Engineer: The target is a DUF2511 domain-containing protein from Pseudomonas: MKRMTLSIVVLAMLASGVCGAERKSLKVSSKDYGDDWPFTVASVDLLCFGPSPKALARTSDGTVYALSGSARSHAKDHGWSDGEDITKPNPTMPSIKMDYSDIVQRAQALCGDA

The starting antibody Fv, numbered sequentially along its heavy (H:) and light (L:) chains, is: VH: QVQLQESGPGLVAPSQSLSITCTVSGFSLTSFNVNWVRQPPGKGLEWLGMIYSNGNTYYNSALKSRLSISKDNSKSQVFLKMNSLHTDDTARYYCARSIAEVMDYWGQGTTLTVSS VL: DIVLTQSPASLSASVGETVTITCRASGNIYKRLAWYQQKQGKSPQLLVYYTSFLEDGVPSRFSGSGSGTQYSLKINSLQPEDFGSYYCQHGEDGLSTFGGGTKLEIK

Backbone model:
């Protein structure tokens, strides 16, 4: 009985861990952008993290990708993948990826919506 | 054939405003971004700002309060306005097309002299 | 803001020599670096983009390399038409910056 009670308390404590504030997100999709859609996936959730606003994209499998330069600089510390990994080749310059800087600006605006 | 050509006033007095026009041909302003870059005599290149194909603008943080970039897609023209001119604004002003911040075509540039 | 530091500021070399110009970034720029050549009295021209890709028409004696914060432009077998100024440039998130430039003079 004492062992079960301690185990339940430990599980409850771990399950009830510190809740952080939920970050605002914005879903964007290829339907909204047509041929200008830069990603290899059909949709992402845009997120923003911290001061020096870090633009992020989350795919349906939960993977978070760093989109902005500031996000990329901190990606290792946060376990973020590189946003270039889900970005299409540029149709005019196929050796580089499509431009998504406008999407970066939309994501960064989410940090201002707090 | 991609071309960009700048035109401006040449000589302007201090404290006045500058307006320079970039006229483009061989591509659509709805498909490519356009940058403004200046070069003072004998010195290096300084990026001023960019207008995206969708009309969003970005500026050099040091000059942002004095700059405005706009465009008219139907006339194939991009405009640079700079207020409160100083003699330090004397330079050759270029417009340049870009893809993902890579500037693949440049105009010939136009010289602005700021002098009393 | 990313700051690019080019070195050397100026350089003299003979035809046929190999020269290297460097560009150091104040933070990781993830190979988002271009090189431009400006001949006296002319507009800049793109040479290299995304560190190592040559623009069409650029001679193969030009090559770019680097990663992280350290980048370089190498010119093998220098020709008389190669003298002028060279600029590195980084762009990301709608913002761009240039290095201070390197003036290459032929002896």

Analyst: All structures and outcomes here are computed, not measured in an experiment.

Engineer: L:F53, in CDR-L2, rests against target S95. How does predicted binding shift, if at all, with L:F53Y?

Analyst: It hardly shifts, so the starting design stays. Tyrosine keeps the S95 contact, and its hydroxyl seems to add nothing. Elsewhere, H:Y58 loses touch with target Q105.

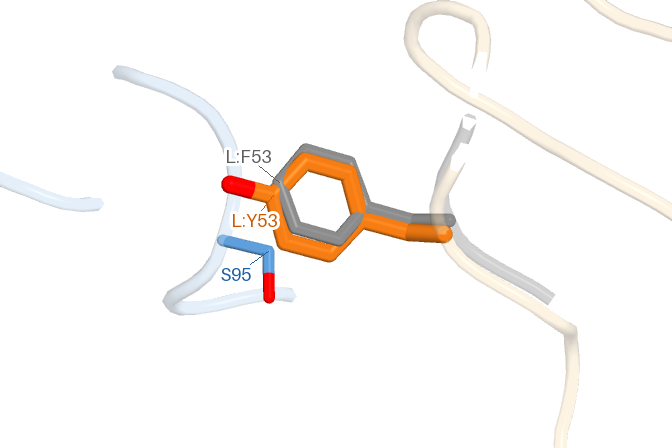
L:F53Y beside target S95, with the old side chain gray, the new one orange and target residues blue. These views use one predicted model apiece and draw its polar contacts as dashes; the discussion ignores those that don't recur across predictions.

Engineer: H:I99, in CDR-H3, lies against target T92 and M93. I only want swaps that improve predicted binding. Does H:I99V qualify?

Analyst: It qualifies by a wide margin and becomes the best design so far. Valine touches the same residues, so the contacts don't explain the gain. Perhaps the smaller branched side chain fits more comfortably.

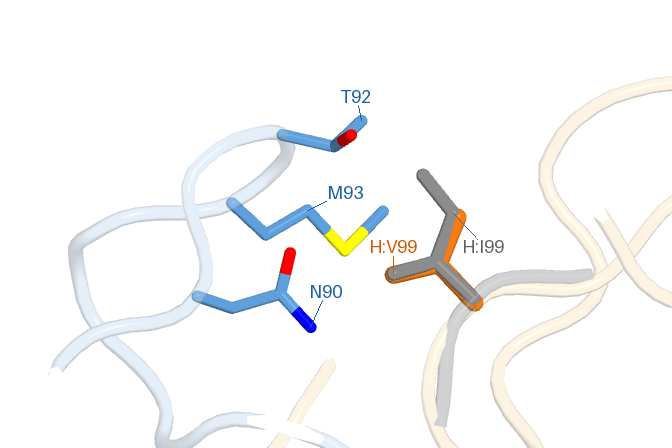
H:I99V with target N90, T92 and M93.

Engineer: H:Y58, in CDR-H2, leans on target Q105. Is H:Y58P favourable?

Analyst: No, it is predicted to be strongly unfavourable. Proline makes no lasting contact, and H:Y52 loses its packing against target D99. Removing the aromatic ring probably costs contact surface, and proline may also distort the backbone.

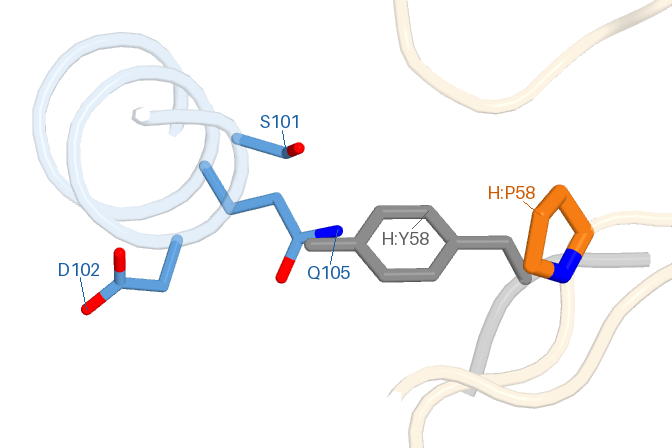
H:Y58P with target S101, D102 and Q105.

Engineer: Back at the ring beside target S95, does the L:F53M mutant hold on as well as the best design so far?

Analyst: No, it is predicted to hold on less well. Methionine still reaches S95, but a flexible chain may cover it less effectively than a flat ring.

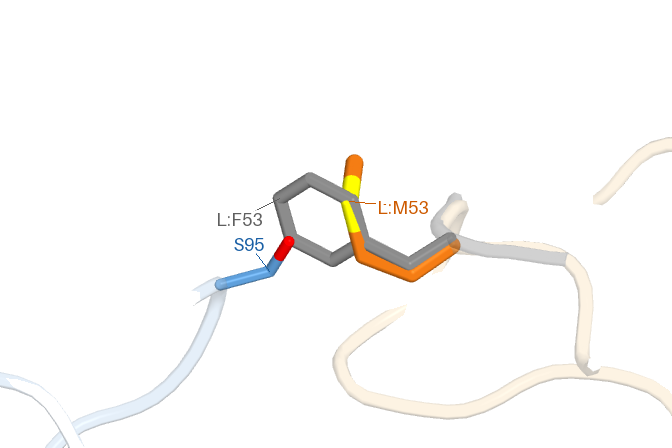
L:F53M beside target S95.

Engineer: L:D93, in CDR-L3, touches target S68 and V104 and hydrogen-bonds to the G69 backbone. Might L:D93S bind more poorly?

Analyst: Yes, much poorer binding is expected. Serine keeps V104 and gains a backbone hydrogen bond to target Q105, but loses S68 and G69. Other contacts rearrange, and L:Y30 loses its bond to the target R72 backbone. Aspartate probably holds this region in register.

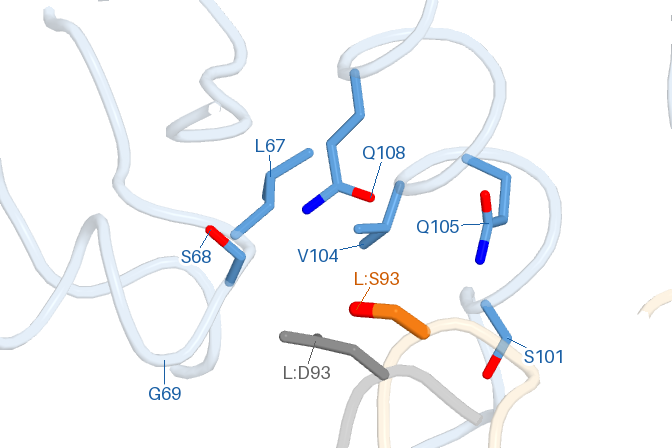
L:D93S with target S68, G69, V104 and Q105.

Engineer: Framework residue L:Y49 touches target M93 and I96, near where L:F53 meets S95. Does L:Y49I/L:F53L bind less or more avidly than the best design so far?

Analyst: Far less avidly, by prediction, with no reliable bound arrangement. Aliphatic side chains may cover this loop poorly compared with rings, though neither swap can be blamed alone.

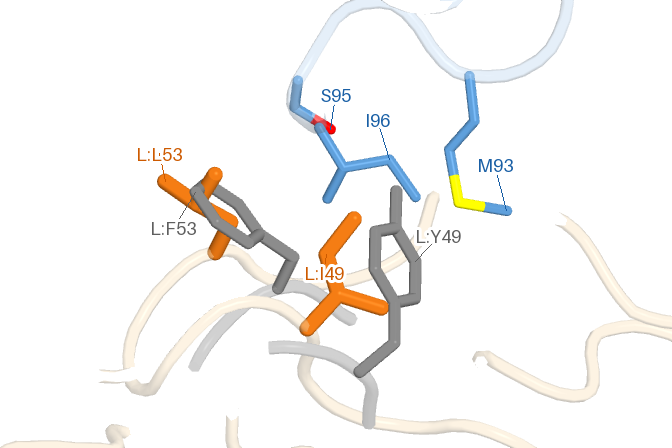
L:Y49I/L:F53L with target M93, S95 and I96.

Engineer: H:N56, in CDR-H2, hydrogen-bonds to target D102 and Q105. How does binding shift with H:N56L?

Analyst: Predicted binding stays about level, so asparagine remains. Leucine nestles against the same residues, while H:Y52 gains hydrogen bonds to D102 and the target D99 backbone. These may offset the lost bonds.

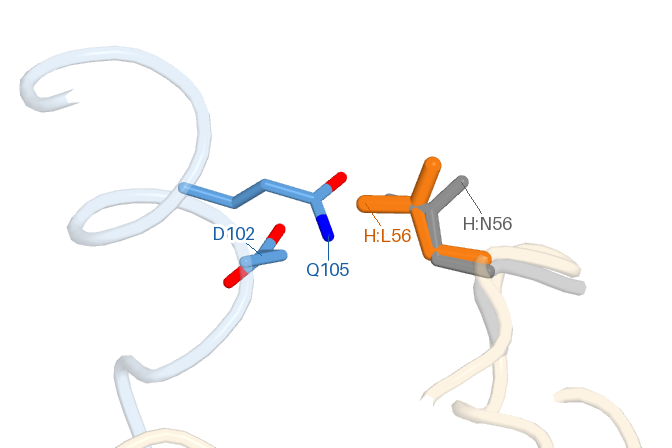
H:N56L with target D102 and Q105.

Engineer: L:R32, in CDR-L1, forms a salt bridge with target E84 but sits near the like-charged target R72. Does L:R32E qualify as an improvement?

Analyst: It doesn't. Predicted binding falls sharply, and the complex cannot be placed with confidence. Glutamate would face the negative E84, which probably outweighs any relief near R72.

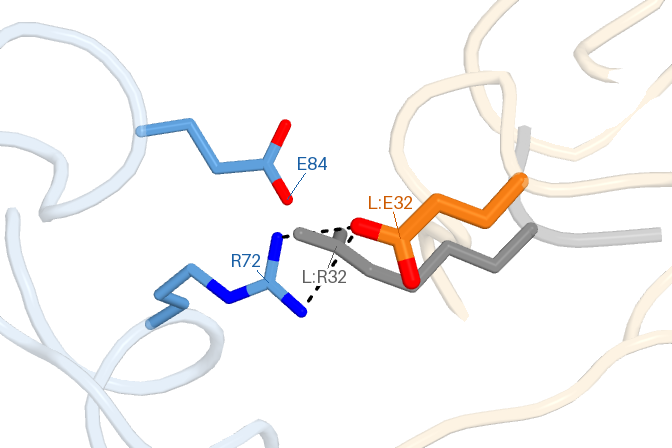
L:R32E with target R72 and E84.

Engineer: L:E92, in CDR-L3, touches target G69 and forms a salt bridge with R72. Is L:E92F favourable?

Analyst: No, the prediction is far worse, with no dependable binding position. A bulky neutral ring cannot supply the salt bridge and may crowd the target helix.

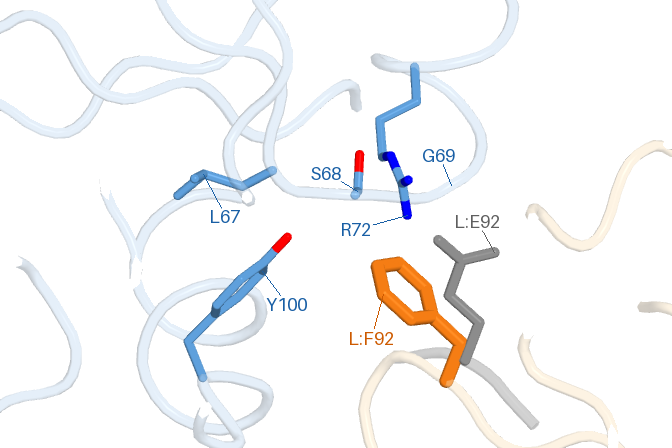
L:E92F with target G69 and R72.

Engineer: Returning to the tyrosine against target Q105, does H:Y58F hold on as well?

Analyst: Yes, and even better in the prediction, making it the best design so far. Phenylalanine touches target S101 as well as Q105. H:T57 gains a backbone hydrogen bond to Q105, and H:Y52 bonds to the target D99 backbone. Shedding the hydroxyl may let the ring settle more snugly.

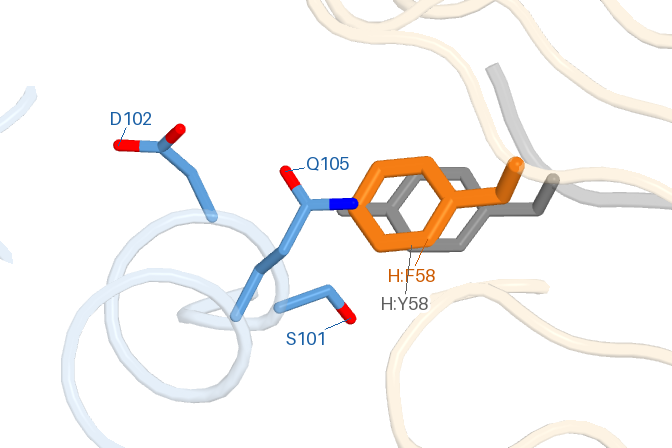
H:Y58F with target S101, D102 and Q105.

Engineer: H:R97, at the base of CDR-H3, only grazes target T92. Might H:R97L bind more poorly?

Analyst: Yes, it is expected to be much poorer, and no convincing complex emerges. So faint a contact doesn't explain that. Arginine here often supports the CDR-H3 conformation, which may be what is lost.

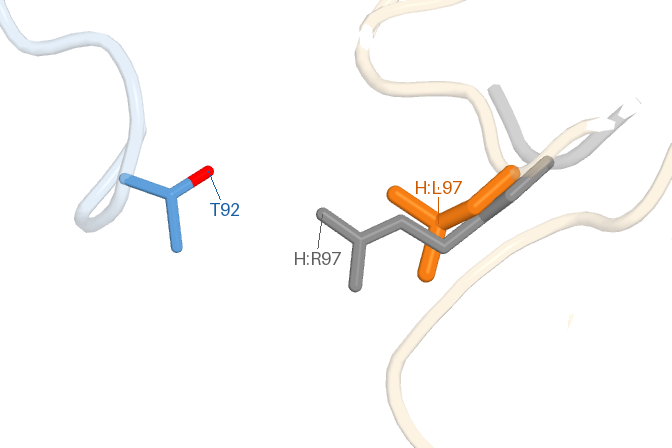
H:R97L near target T92.

Engineer: H:Y52, in CDR-H2, lies against target D99 and D102 and bonds to the D99 backbone. Changing it along with that arginine near T92, does H:Y52R/H:R97Q bind less or more avidly?

Analyst: The prediction is much less avid binding. H:R52 forms salt bridges with both aspartates and a hydrogen bond to target S101. However, H:Q97 has no stable contact, H:F32 leaves T92, and H:E101 and L:G94 lose their bonds to S101. Losing H:R97 is a plausible cause, given the leucine mutant, but the swaps aren't separated.

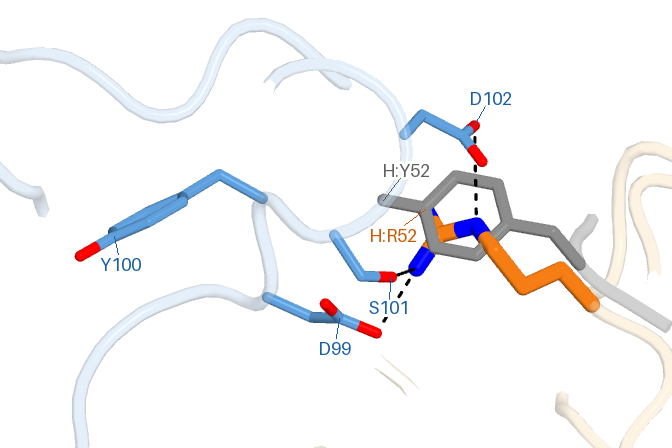
H:Y52R with target D99, S101 and D102.

Engineer: H:D104, in CDR-H3, touches target M93, and L:Y50, in CDR-L2, touches target I96. How does binding shift with H:D104T/L:Y50N?

Analyst: It shifts downward in the prediction. Both contacts survive, and L:N50 adds a hydrogen bond to the target S95 backbone. But H:V99 loses target T92 and H:V102 loses M93, suggesting that the pair loosens the CDR-H3 fit.

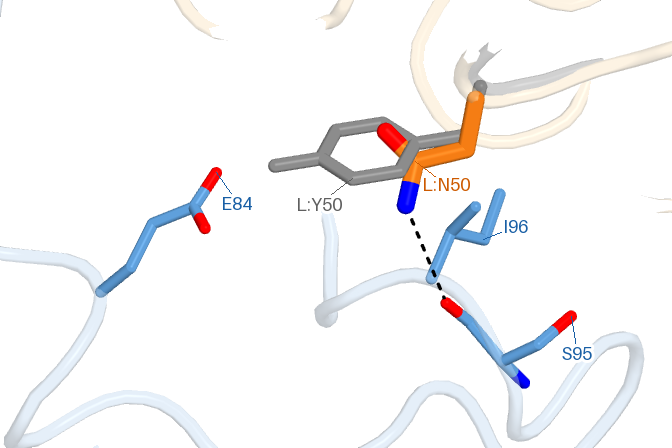
L:Y50N with target E84, S95 and I96.

Engineer: H:Y52 still meets target D99 and D102, while L:Y30, in CDR-L1, touches target R72 and bonds to its backbone. Does H:Y52S/L:Y30F qualify as an improvement?

Analyst: It qualifies. Predicted binding goes up, and this becomes the best design so far. H:S52 hydrogen-bonds to D102, and H:N56 now also presses against that aspartate. L:F30 gives up its hydrogen bond but touches R72 and target S73. H:E101 and L:G94 lose their bonds to target S101, so those appear dispensable. A closer fit at either site could explain the gain.

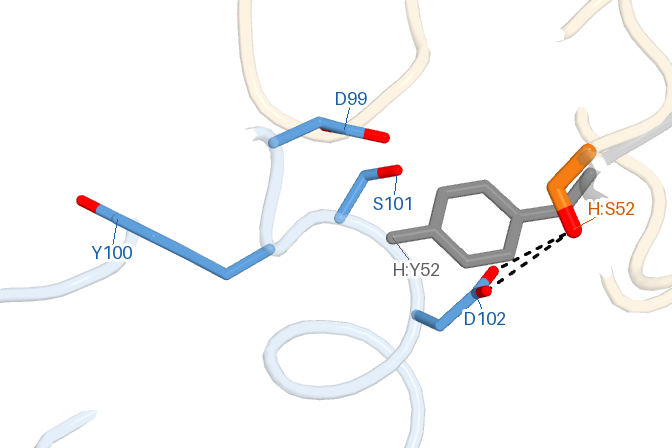
H:Y52S with target D99, S101 and D102.

Engineer: H:V102, in CDR-H3, touches target M93, and L:F53 still meets S95. Is H:V102L/L:F53Y favourable?

Analyst: It is predicted to be neutral and isn't carried forward. Both contacts persist, while H:F32 loses target T92. The larger side chains seem to find nothing extra.

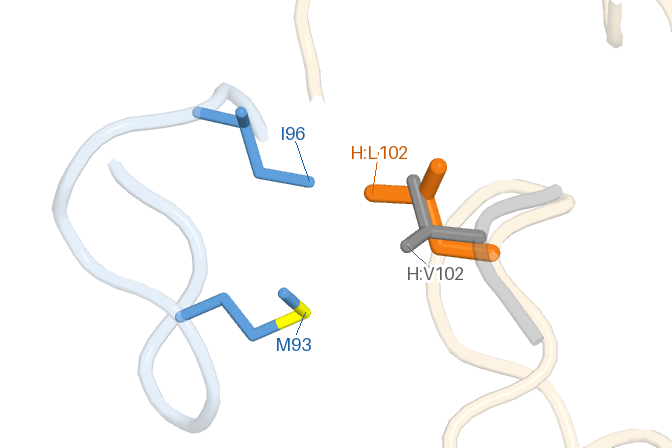
H:V102L with target M93 and I96.

Engineer: With a different ring facing target S95, does L:F53H hold on as well?

Analyst: Yes, about as well in the prediction, so phenylalanine stays. Histidine keeps the contact, suggesting that flat shape matters more here than polarity.

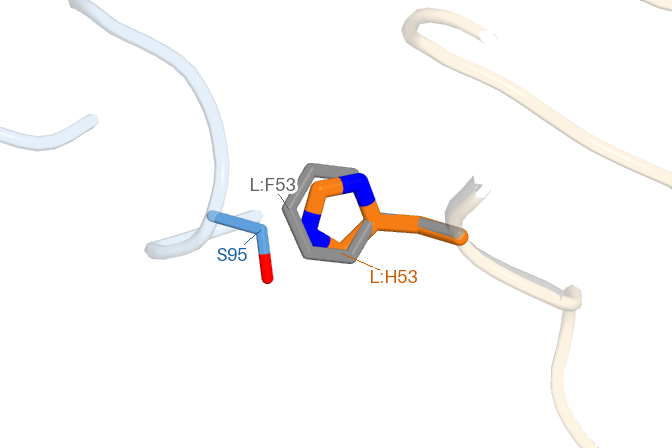
L:F53H beside target S95.

Engineer: H:A100, in CDR-H3, just brushes target N90, I96, K97 and D99. Might H:A100F bind more poorly?

Analyst: Yes, poorer binding is expected. Phenylalanine makes fuller contact with I96 and D99, but may crowd the loop or shield the aspartate from water.

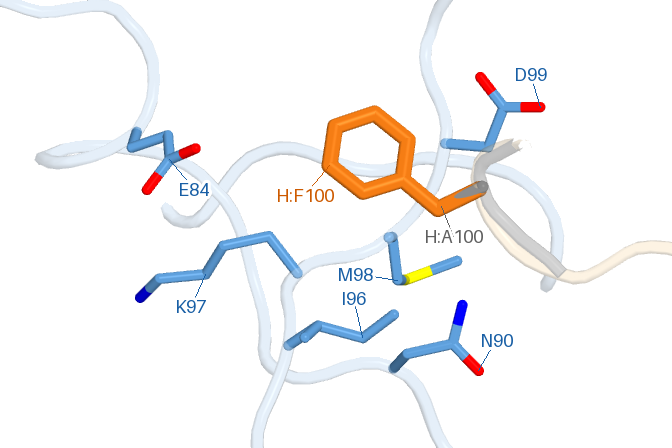
H:A100F with target N90, I96, K97 and D99.

Engineer: Which design is best overall?

Analyst: The one carrying H:Y52S/H:Y58F/H:I99V/L:Y30F. It is predicted to bind far better than the start, with a confidently modelled interface.

Its sequence is: VH: QVQLQESGPGLVAPSQSLSITCTVSGFSLTSFNVNWVRQPPGKGLEWLGMISSNGNTFYNSALKSRLSISKDNSKSQVFLKMNSLHTDDTARYYCARSVAEVMDYWGQGTTLTVSS VL: DIVLTQSPASLSASVGETVTITCRASGNIFKRLAWYQQKQGKSPQLLVYYTSFLEDGVPSRFSGSGSGTQYSLKINSLQPEDFGSYYCQHGEDGLSTFGGGTKLEIK

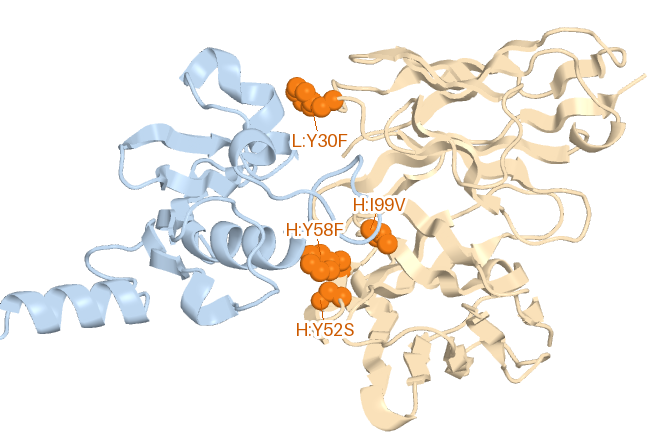
The final complex, with the target pale blue, the binder pale orange and side chains changed from the start as orange spheres.

Engineer: What does this target want from a binder?

Analyst: Around target R72 and E84, the predictions favour matched charges: L:E92 for R72 and L:R32 for E84, with L:D93 bonding to the G69 backbone.

Along the target loop from T92 to I96, they favour compact CDR-H3 residues, H:V99 and H:A100, alongside light-chain rings. L:F53 tolerates tyrosine or histidine, while the tyrosines at L:49 and L:50 were only replaced in paired swaps, which fared worse.

At target D99 through Q105, the favoured design offers small hydrogen-bonding residues, H:N33, H:S52, H:N54 and H:N56, beside the plain ring of H:F58. The gain from H:S52 remains shared with L:F30.

The predictions argue against breaking the charge pairs, shortening L:D93, or putting proline at H:58, methionine at L:53 or a bulky ring at H:100. They also favour keeping H:R97, despite how little of the target it touches.